# Building a nanobody interface on a DUF3253 domain-containing protein

Our target is a DUF3253 domain-containing protein from Pseudomonadota, and our binder is a nanobody. Residues are numbered sequentially along each chain shown.

Target sequence: MIDSDPIDRISAAIMDYLAIRPQAADSLEGIHHWWINWAGQEAPLEMTQLALESLAAKGQLQVRLLAGREIWSRAPAKQG

Starting nanobody sequence: EVQLVESGGGLVQAGGSLRLSCVASGITIENLMMAWYRQPPGNERDWVATIYRDRTYYADSVKGRFTVSRDNAKNTLYLQMNSLEPEDTATYYCWDNRRNIWGQGTLVTVSS

A model of the two together, with the target as the first chain:
């Protein structure tokens, strides 16, 4: 059994989803409910928010403000 | 056009402090996700610290020693670096997550 930080597990689920659907984009709520298979163990929305911000802080995701909502997507390919 | 210009690098003894600045033009950095990265000689760029709205994030190697902040009136991002170690020697870059734009870098050399 591999014991890992819940934020790390959520982050991995987000990146697994993007590996299959690399152009996917959604709000926090959409990602929380549709990108992550909770298997009956749904974490608070706040943990998904922390995972998204951590991934984006490290350059793996991009956050954009669209119509007053944060929209999260895979970071664009590195330029130079 | 959008530009990020770093400054404040230099030579400092181990245990010393430096404050880096990144002046942005062509964008307003308030509420943007902005970060500092560093590239040690001969190595890849490593993430250092990020500020987004009122939250800050730090790499484990700098936590407790470095502080990222910004001054919205001056449109400037800062990195306060304390308790510097030779391993902190690198070119430090400012980064804008939204546009994936980098500054030109400022060199920090920490001598033993």
């Amino acid at each position: 059994m591999i014991d890992s930080d819940p934020i790390d597990r959520i982050s991995a689920a987000i990146m697994d989803y993007l590996a299959i659907r690399p152009q996917a984009a959604d709000s926090l709520e959409g990602i929380h409910h549709w990108w992550i298979n909770w298997a009956g163990q749904e974490a608070p929305l706040e943990m998904t928010q922390l995972a998204l911000e951590s991934l984006a802080a490290k350059g793996q995701l991009q956050v954009r403000l669209l119509a007053g909502r944060e929209i999260w997507s895979r970071a664009p390919a590195k330029q130079g | 056009e959008v530009q990020l210009v770093e400054s404040g690098g230099g030579l400092v003894q181990a245990g010393g402090s430096l404050r880096l600045s990144c002046v942005a033009s062509g964008i307003t950095i308030e509420n943007l996700m902005m970060a500092w990265y560093r590239q040690p000689p001969g190595n890849e760029r490593d993430w250092v610290a990020t500020i987004y709205r009122d939250r800050t994030y730090y790499a484990d190697s700098v936590k407790g020693r470095f502080t990222v902040s910004r001054d919205n009136a001056k449109n400037t991002l800062y990195l306060q670096m304390n308790s510097l170690e030779p391993e902190d020697t690198a070119t430090y870059y400012c980064w804008d997550n939204r546009r994936n734009i980098w500054g030109q870098g400022t060199l920090v050399t920490v001598s033993s």

Every structure and every binding outcome I describe is a computed estimate, and only experiments could confirm it.

## CDR3 and CDR2 on the starting nanobody

Let's begin in CDR3, with the substitution N97G. In the N97G variant, the binder's hold on the target was predicted to be far weaker, so the starting nanobody remained the current lead. There, the N97 side chain hydrogen-bonded to the target's backbone at A56, L61 and V63. Glycine has no side chain to make those bonds, which probably explains the loss; the model no longer settled on a trustworthy placement.

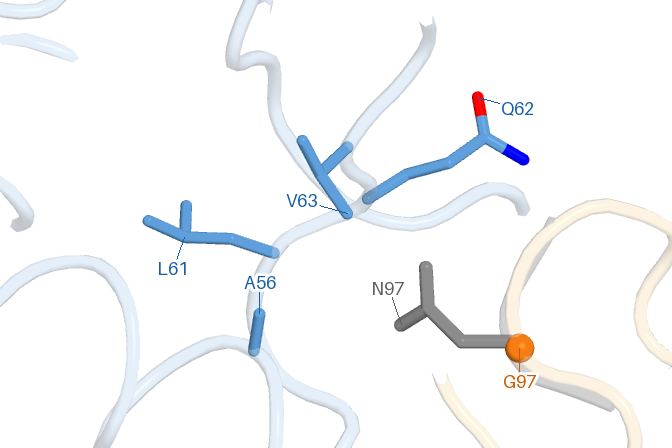
Close-up of N97G laid onto the earlier design's pose, with the old side chain in gray, the new residue in orange and target residues A56, L61, Q62 and V63 in blue. Dashes in these pictures mark polar contacts in a single prediction; a bond that most other predictions lack is treated as absent in the text.

Next, CDR2, and the substitution Y52W. I'd call Y52W a predicted loser for binding the target, and it was not carried forward. In the current lead, Y52 packed against the target's E53 and hydrogen-bonded to E70. Tryptophan is bulkier and lacks tyrosine's hydroxyl, so it may have suited this acidic spot less well. No dependable set of contacts emerged for W52.

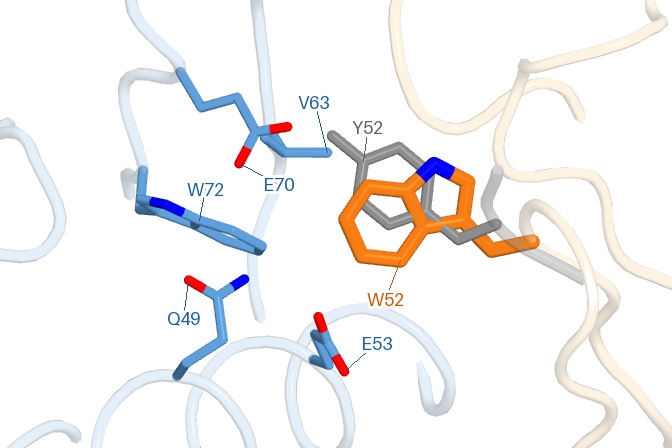
Close-up of Y52W beside target residues Q49, E53, V63, E70 and W72.

Also in CDR2 was T50S. It yielded a binder that, compared to the current lead, was predicted to grip the target just as firmly, and the lead kept its threonine. T50 hydrogen-bonded to the backbone of the target's A57 and packed against that residue; S50 did both as well. The shared hydroxyl offers a simple reason for the tie. The binder's M33 also gained packing on E53, with no visible benefit overall.

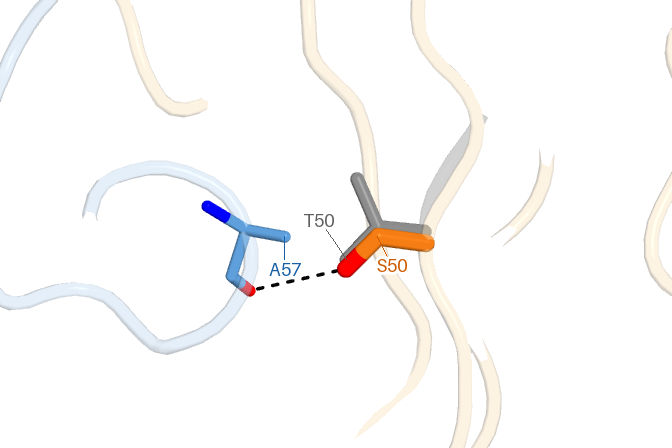
Close-up of T50S at target residue A57.

The following design combined Y52R/Y57T/N100P. In this variant, the binder's hold on the target was predicted to be far weaker, and the lead stood. Before the change, Y52 and Y57 both packed on E53 and hydrogen-bonded to acidic residues, Y52 to E70 and Y57 to E53, while Y57 also packed on A57. N100, in CDR3, only grazed P76, A77 and Q79. The modelled complex became unreliable, and with three substitutions made at once, we can't say which did the damage.

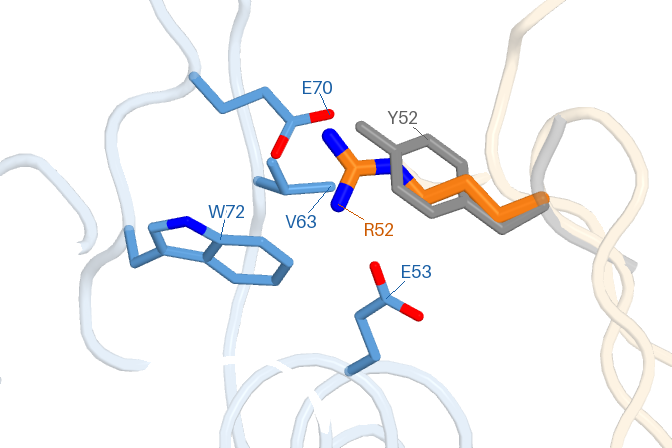
Close-up of Y52R, from the triple variant, laid onto the earlier design's pose near target residues E53, V63, E70 and W72.

Back in CDR3, we come to R98L. I'd call R98L neutral for binding the target, as far as the prediction goes, and the arginine stayed. R98 met the target through its own backbone, which hydrogen-bonded to Q62. L98 gave that up and packed on the target's R64 instead. One modest contact seems to have been exchanged for another.

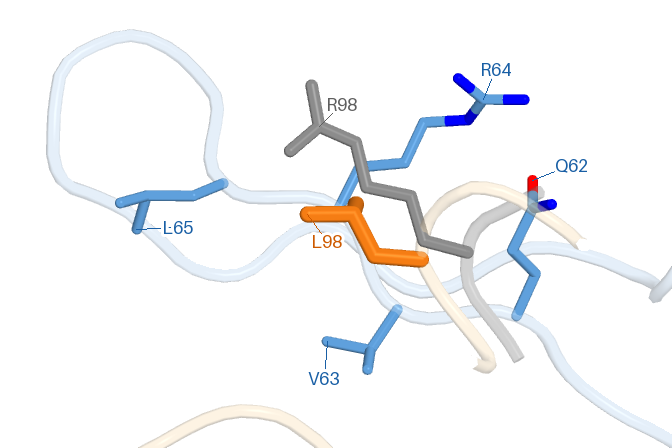
Close-up of R98L beside target residues Q62, V63, R64 and L65.

Then came another triple, Y52F/R53I/N100F. It yielded a binder that, compared to the current lead, was predicted to grip the target much less firmly, so it was dropped. Phenylalanine lacks the hydroxyl that let Y52 hydrogen-bond to E70, and isoleucine lacks the charge that gave R53 its salt bridge with the same glutamate. Losing polar partners for an acidic residue is a plausible cause, but N100F changed too, and the model offered no reliable contacts to separate the three.

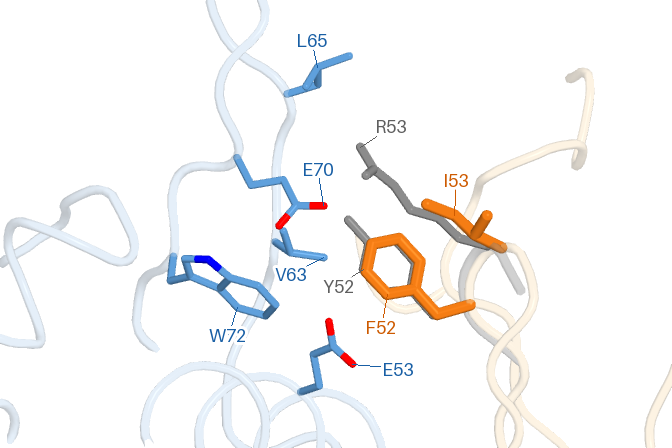
Close-up of Y52F and R53I laid onto the earlier design's pose, with target residues E53, V63, L65, E70 and W72.

## The CDR3 base and its CDR2 neighbors

Now to W95, early in CDR3, and the substitution W95H. In the W95H variant, the binder's hold on the target was predicted to be stronger, and it became the current lead. That is awkward to explain. W95 had packed on the target's G59, whereas H95 made no steady contact. Elsewhere, Y37 lost its hydrogen bond to the backbone of K58, and N97 lost the one to A56. The contacts alone don't account for the gain.

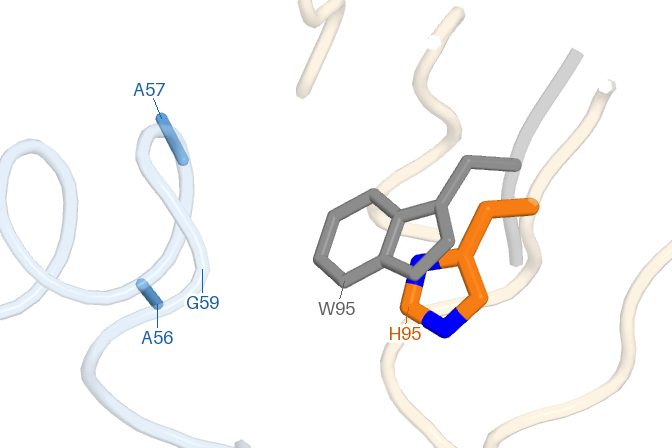
Close-up of W95H near target residues A56, A57 and G59.

With H95 in place, the next design carried T50V/Y57W/N97D. I'd call T50V/Y57W/N97D a clear loser for binding the target, by prediction, and H95 alone went forward. In the lead, T50 hydrogen-bonded to the backbone of A57, Y57 touched E53, S54 and A57, and N97 bonded to the backbone of L61 and V63. Valine lacks threonine's hydroxyl, and aspartate brings a negative charge where asparagine was neutral. Either could have hurt, but the substitutions were never separated, and the predicted placement was not dependable.

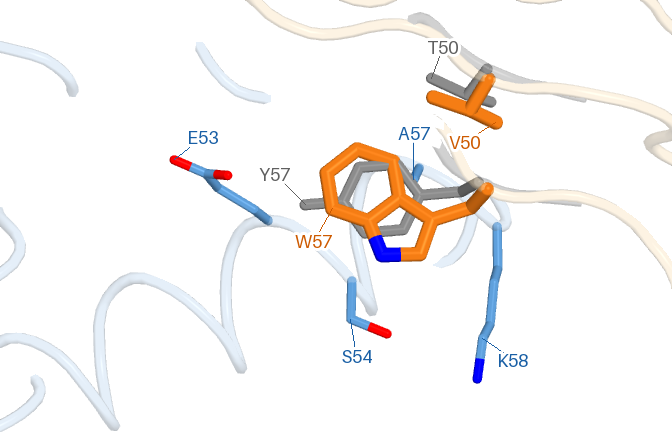
Close-up of Y57W and T50V laid onto the earlier design's pose, with target residues E53, S54, A57 and K58.

## CDR2 against the acidic patch

Staying in CDR2, we have T50S/Y52R/R55L. It yielded a binder that, compared to the current lead, was predicted to grip the target more firmly, and all three substitutions were carried forward. S50 kept the contacts of T50 with A57. R52 packed on E53 and formed salt bridges with both E53 and E70, where Y52 had offered packing and one hydrogen bond. Against that, L55 lost R55's salt bridge with E53 and its packing on L50, and Y57 let go of E53. A positive charge between two glutamates is an attractive explanation, though the three substitutions arrived together.

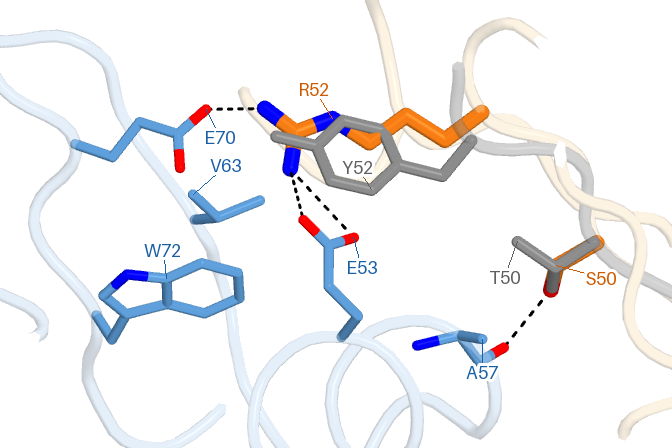
Close-up of Y52R and T50S beside target residues E53, A57, V63, E70 and W72.

From that lead came S50T/R52H/N97Q. In this variant, the binder's hold on the target was predicted to be far weaker, and it was set aside. It disturbed three contact points together: S50 at A57, R52 at the two glutamates, and N97 at the backbone of L61 and V63. Histidine is shorter than arginine and mostly uncharged at neutral pH, so weaker pairing with the glutamates is one possibility. The model gave no firm pose, and this design cannot isolate the cause.

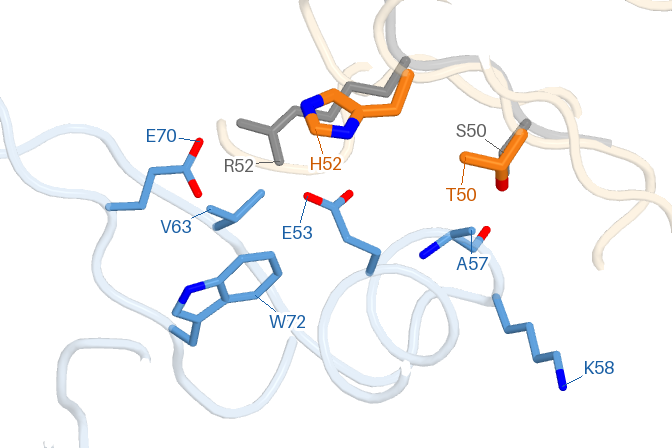
Close-up of R52H and S50T laid onto the earlier design's pose, with target residues E53, A57, K58, V63, E70 and W72.

A single substitution, R52Y, put the original tyrosine back. I'd call R52Y a strong predicted loser for binding the target, so R52 stayed. The salt bridges with E53 and E70 disappeared, and the nanobody shifted to a different pose in which Y52 packed on the target's M47 and L50. With the rest of the lead unchanged, an uncharged tyrosine probably could not replace the arginine's pull on the two acids.

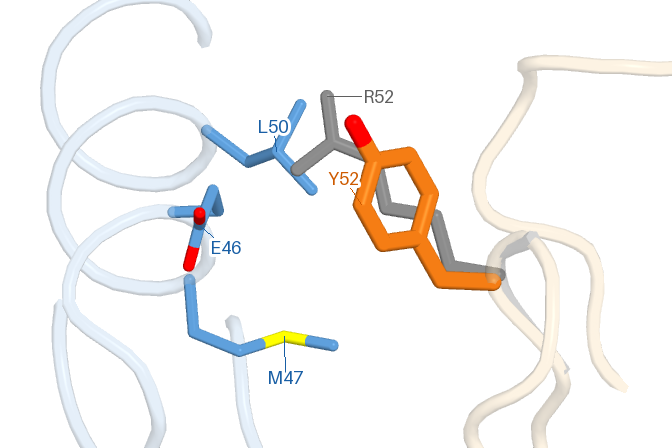
Close-up of R52Y with the old binder laid onto the new pose, near target residues E46, M47 and L50.

R52H was then tested by itself. It yielded a binder that, compared to the current lead, was predicted to grip the target far less firmly, and arginine was retained. Here no other substitution clouds the comparison. Arginine's lasting positive charge suits E53 and E70, and histidine's weaker, shorter group likely does not make up for it. No confident arrangement was left to inspect.

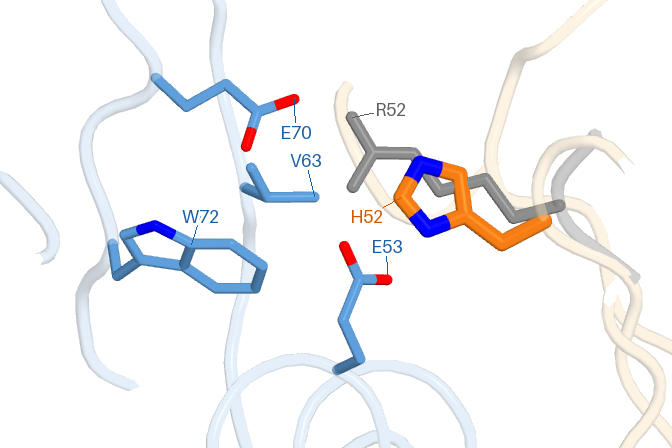
Close-up of R52H laid onto the earlier design's pose, beside target residues E53, V63, E70 and W72.

## Asparagine 97 and serine 50

We return to CDR3 for N97I. In the N97I variant, the binder's hold on the target was predicted to be far weaker, and the lead was unchanged. The N97 side chain had been hydrogen-bonding to the backbone of L61 and V63, while its own backbone bonded to Q62. Isoleucine's side chain is purely hydrocarbon and cannot form those side-chain bonds, a likely reason that the predicted complex lost its definition.

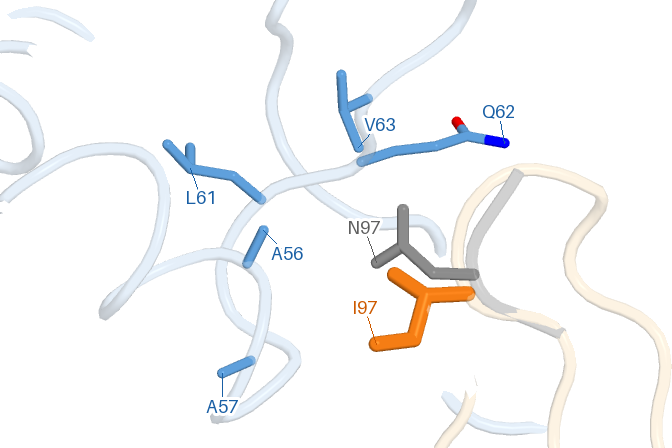
Close-up of N97I laid onto the earlier design's pose, with target residues A56, A57, L61, Q62 and V63.

Over in CDR2, S50G came next. I'd call S50G a heavy loser for binding the target, again by prediction, and serine stayed. S50 had hydrogen-bonded to the backbone of A57 and packed on it. Glycine removes the hydroxyl and the rest of the side chain, which fits the loss. The model could not place the variant with confidence.

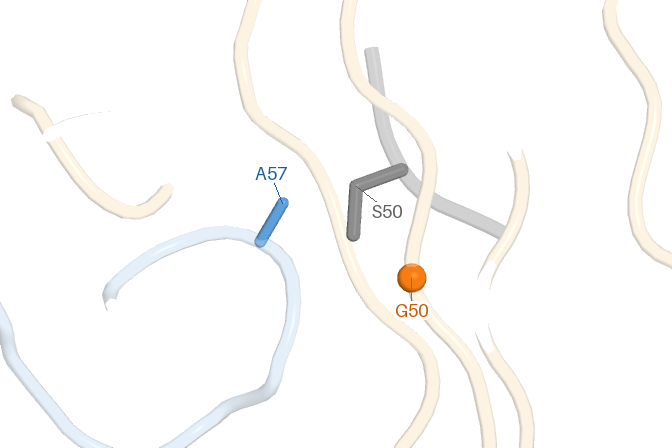
Close-up of S50G at target residue A57.

## CDR3 along the strand

R98L now had a second hearing, on a changed background. It yielded a binder that, compared to the current lead, was predicted to grip the target far less firmly, so R98 remained. L98 again packed on R64 in place of the backbone hydrogen bond to Q62. This time N97 also lost its bonds to Q62 and the backbone of V63, though it gained packing on Q62, and R45 lost its bond to the backbone of Q79. Those wider losses may be why a swap that was neutral earlier now looked costly.

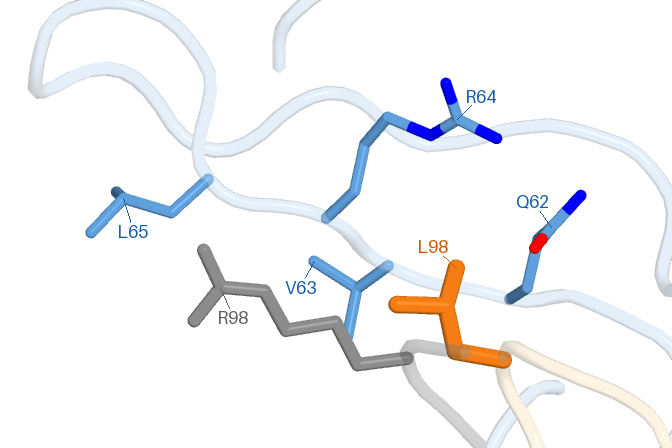
Close-up of R98L on the newer background, with target residues Q62, V63, R64 and L65.

At position 50 we also have S50M. In the S50M variant, the binder's hold on the target was predicted to be far weaker, and it was not kept. Methionine is larger than serine and has no hydroxyl to reproduce the bond to A57's backbone. Either difference could matter, and the prediction gave no trustworthy contacts to choose between them.

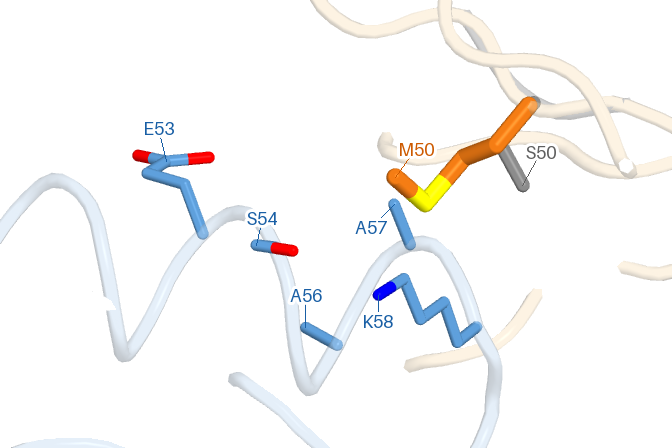
Close-up of S50M laid onto the earlier design's pose, near target residues E53, S54, A56, A57 and K58.

Then R98N. I'd call R98N a predicted winner for binding the target, and it became the current lead. N98 kept the backbone hydrogen bond to Q62, and its side chain added one to the backbone of L65. Its neighbor N97 also gained packing on Q62. A short polar side chain seems well suited to the exposed backbone here.

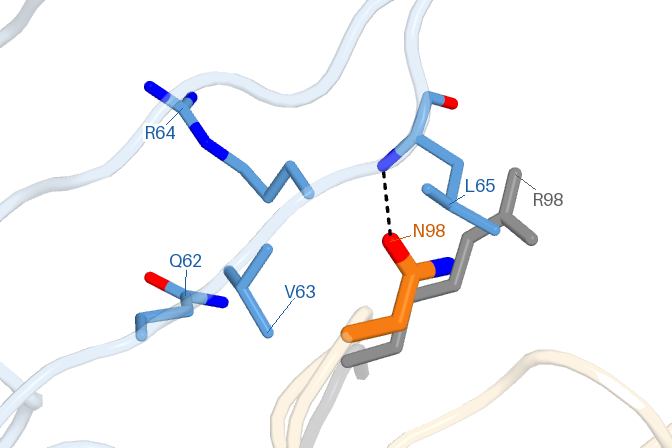
Close-up of R98N beside target residues Q62, V63, R64 and L65.

That was the last design, and it is the overall best: T50S/Y52R/R55L/W95H/R98N relative to the start, with predicted binding far better than where we began.

Final nanobody sequence: EVQLVESGGGLVQAGGSLRLSCVASGITIENLMMAWYRQPPGNERDWVASIRRDLTYYADSVKGRFTVSRDNAKNTLYLQMNSLEPEDTATYYCHDNNRNIWGQGTLVTVSS

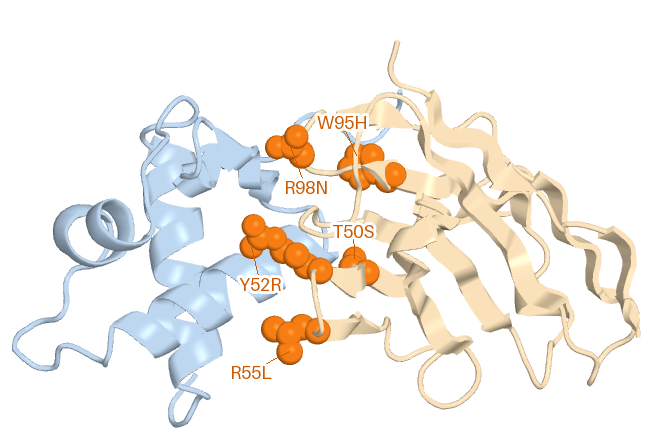
The whole final complex, with the target in pale blue, the binder in pale orange and the side chains that differ from the start as orange spheres.

## What this target wants from a binder

The predictions favor polar side chains that reach the target's backbone, plus positive charge facing its acids. At 97, keep asparagine: glycine and isoleucine each failed alone, while aspartate and glutamine failed only in company, so their own effects remain uncertain. At 50, favor a small side chain with a hydroxyl. Serine and threonine tied on the starting nanobody, glycine and methionine did badly, and valine was tried only in a failed combination.

At 52, arginine looks best in the finished setting, facing E53 and E70, where tyrosine and histidine each fell far short. Its failure in an early triple is a reminder that the surroundings count. R53 also pairs with E70 and is worth keeping, though its only replacement came in a mixed design.

At 98, favor asparagine, and be wary of leucine, whose effect depended on the background. At 95, histidine beat tryptophan for reasons the contacts don't show. The benefit of leucine at 55 was never isolated, nor was the harm from changing Y57 or N100. Above all, avoid trading the polar groups at 50 and 97, or the charge at 52, for side chains that cannot do the same work.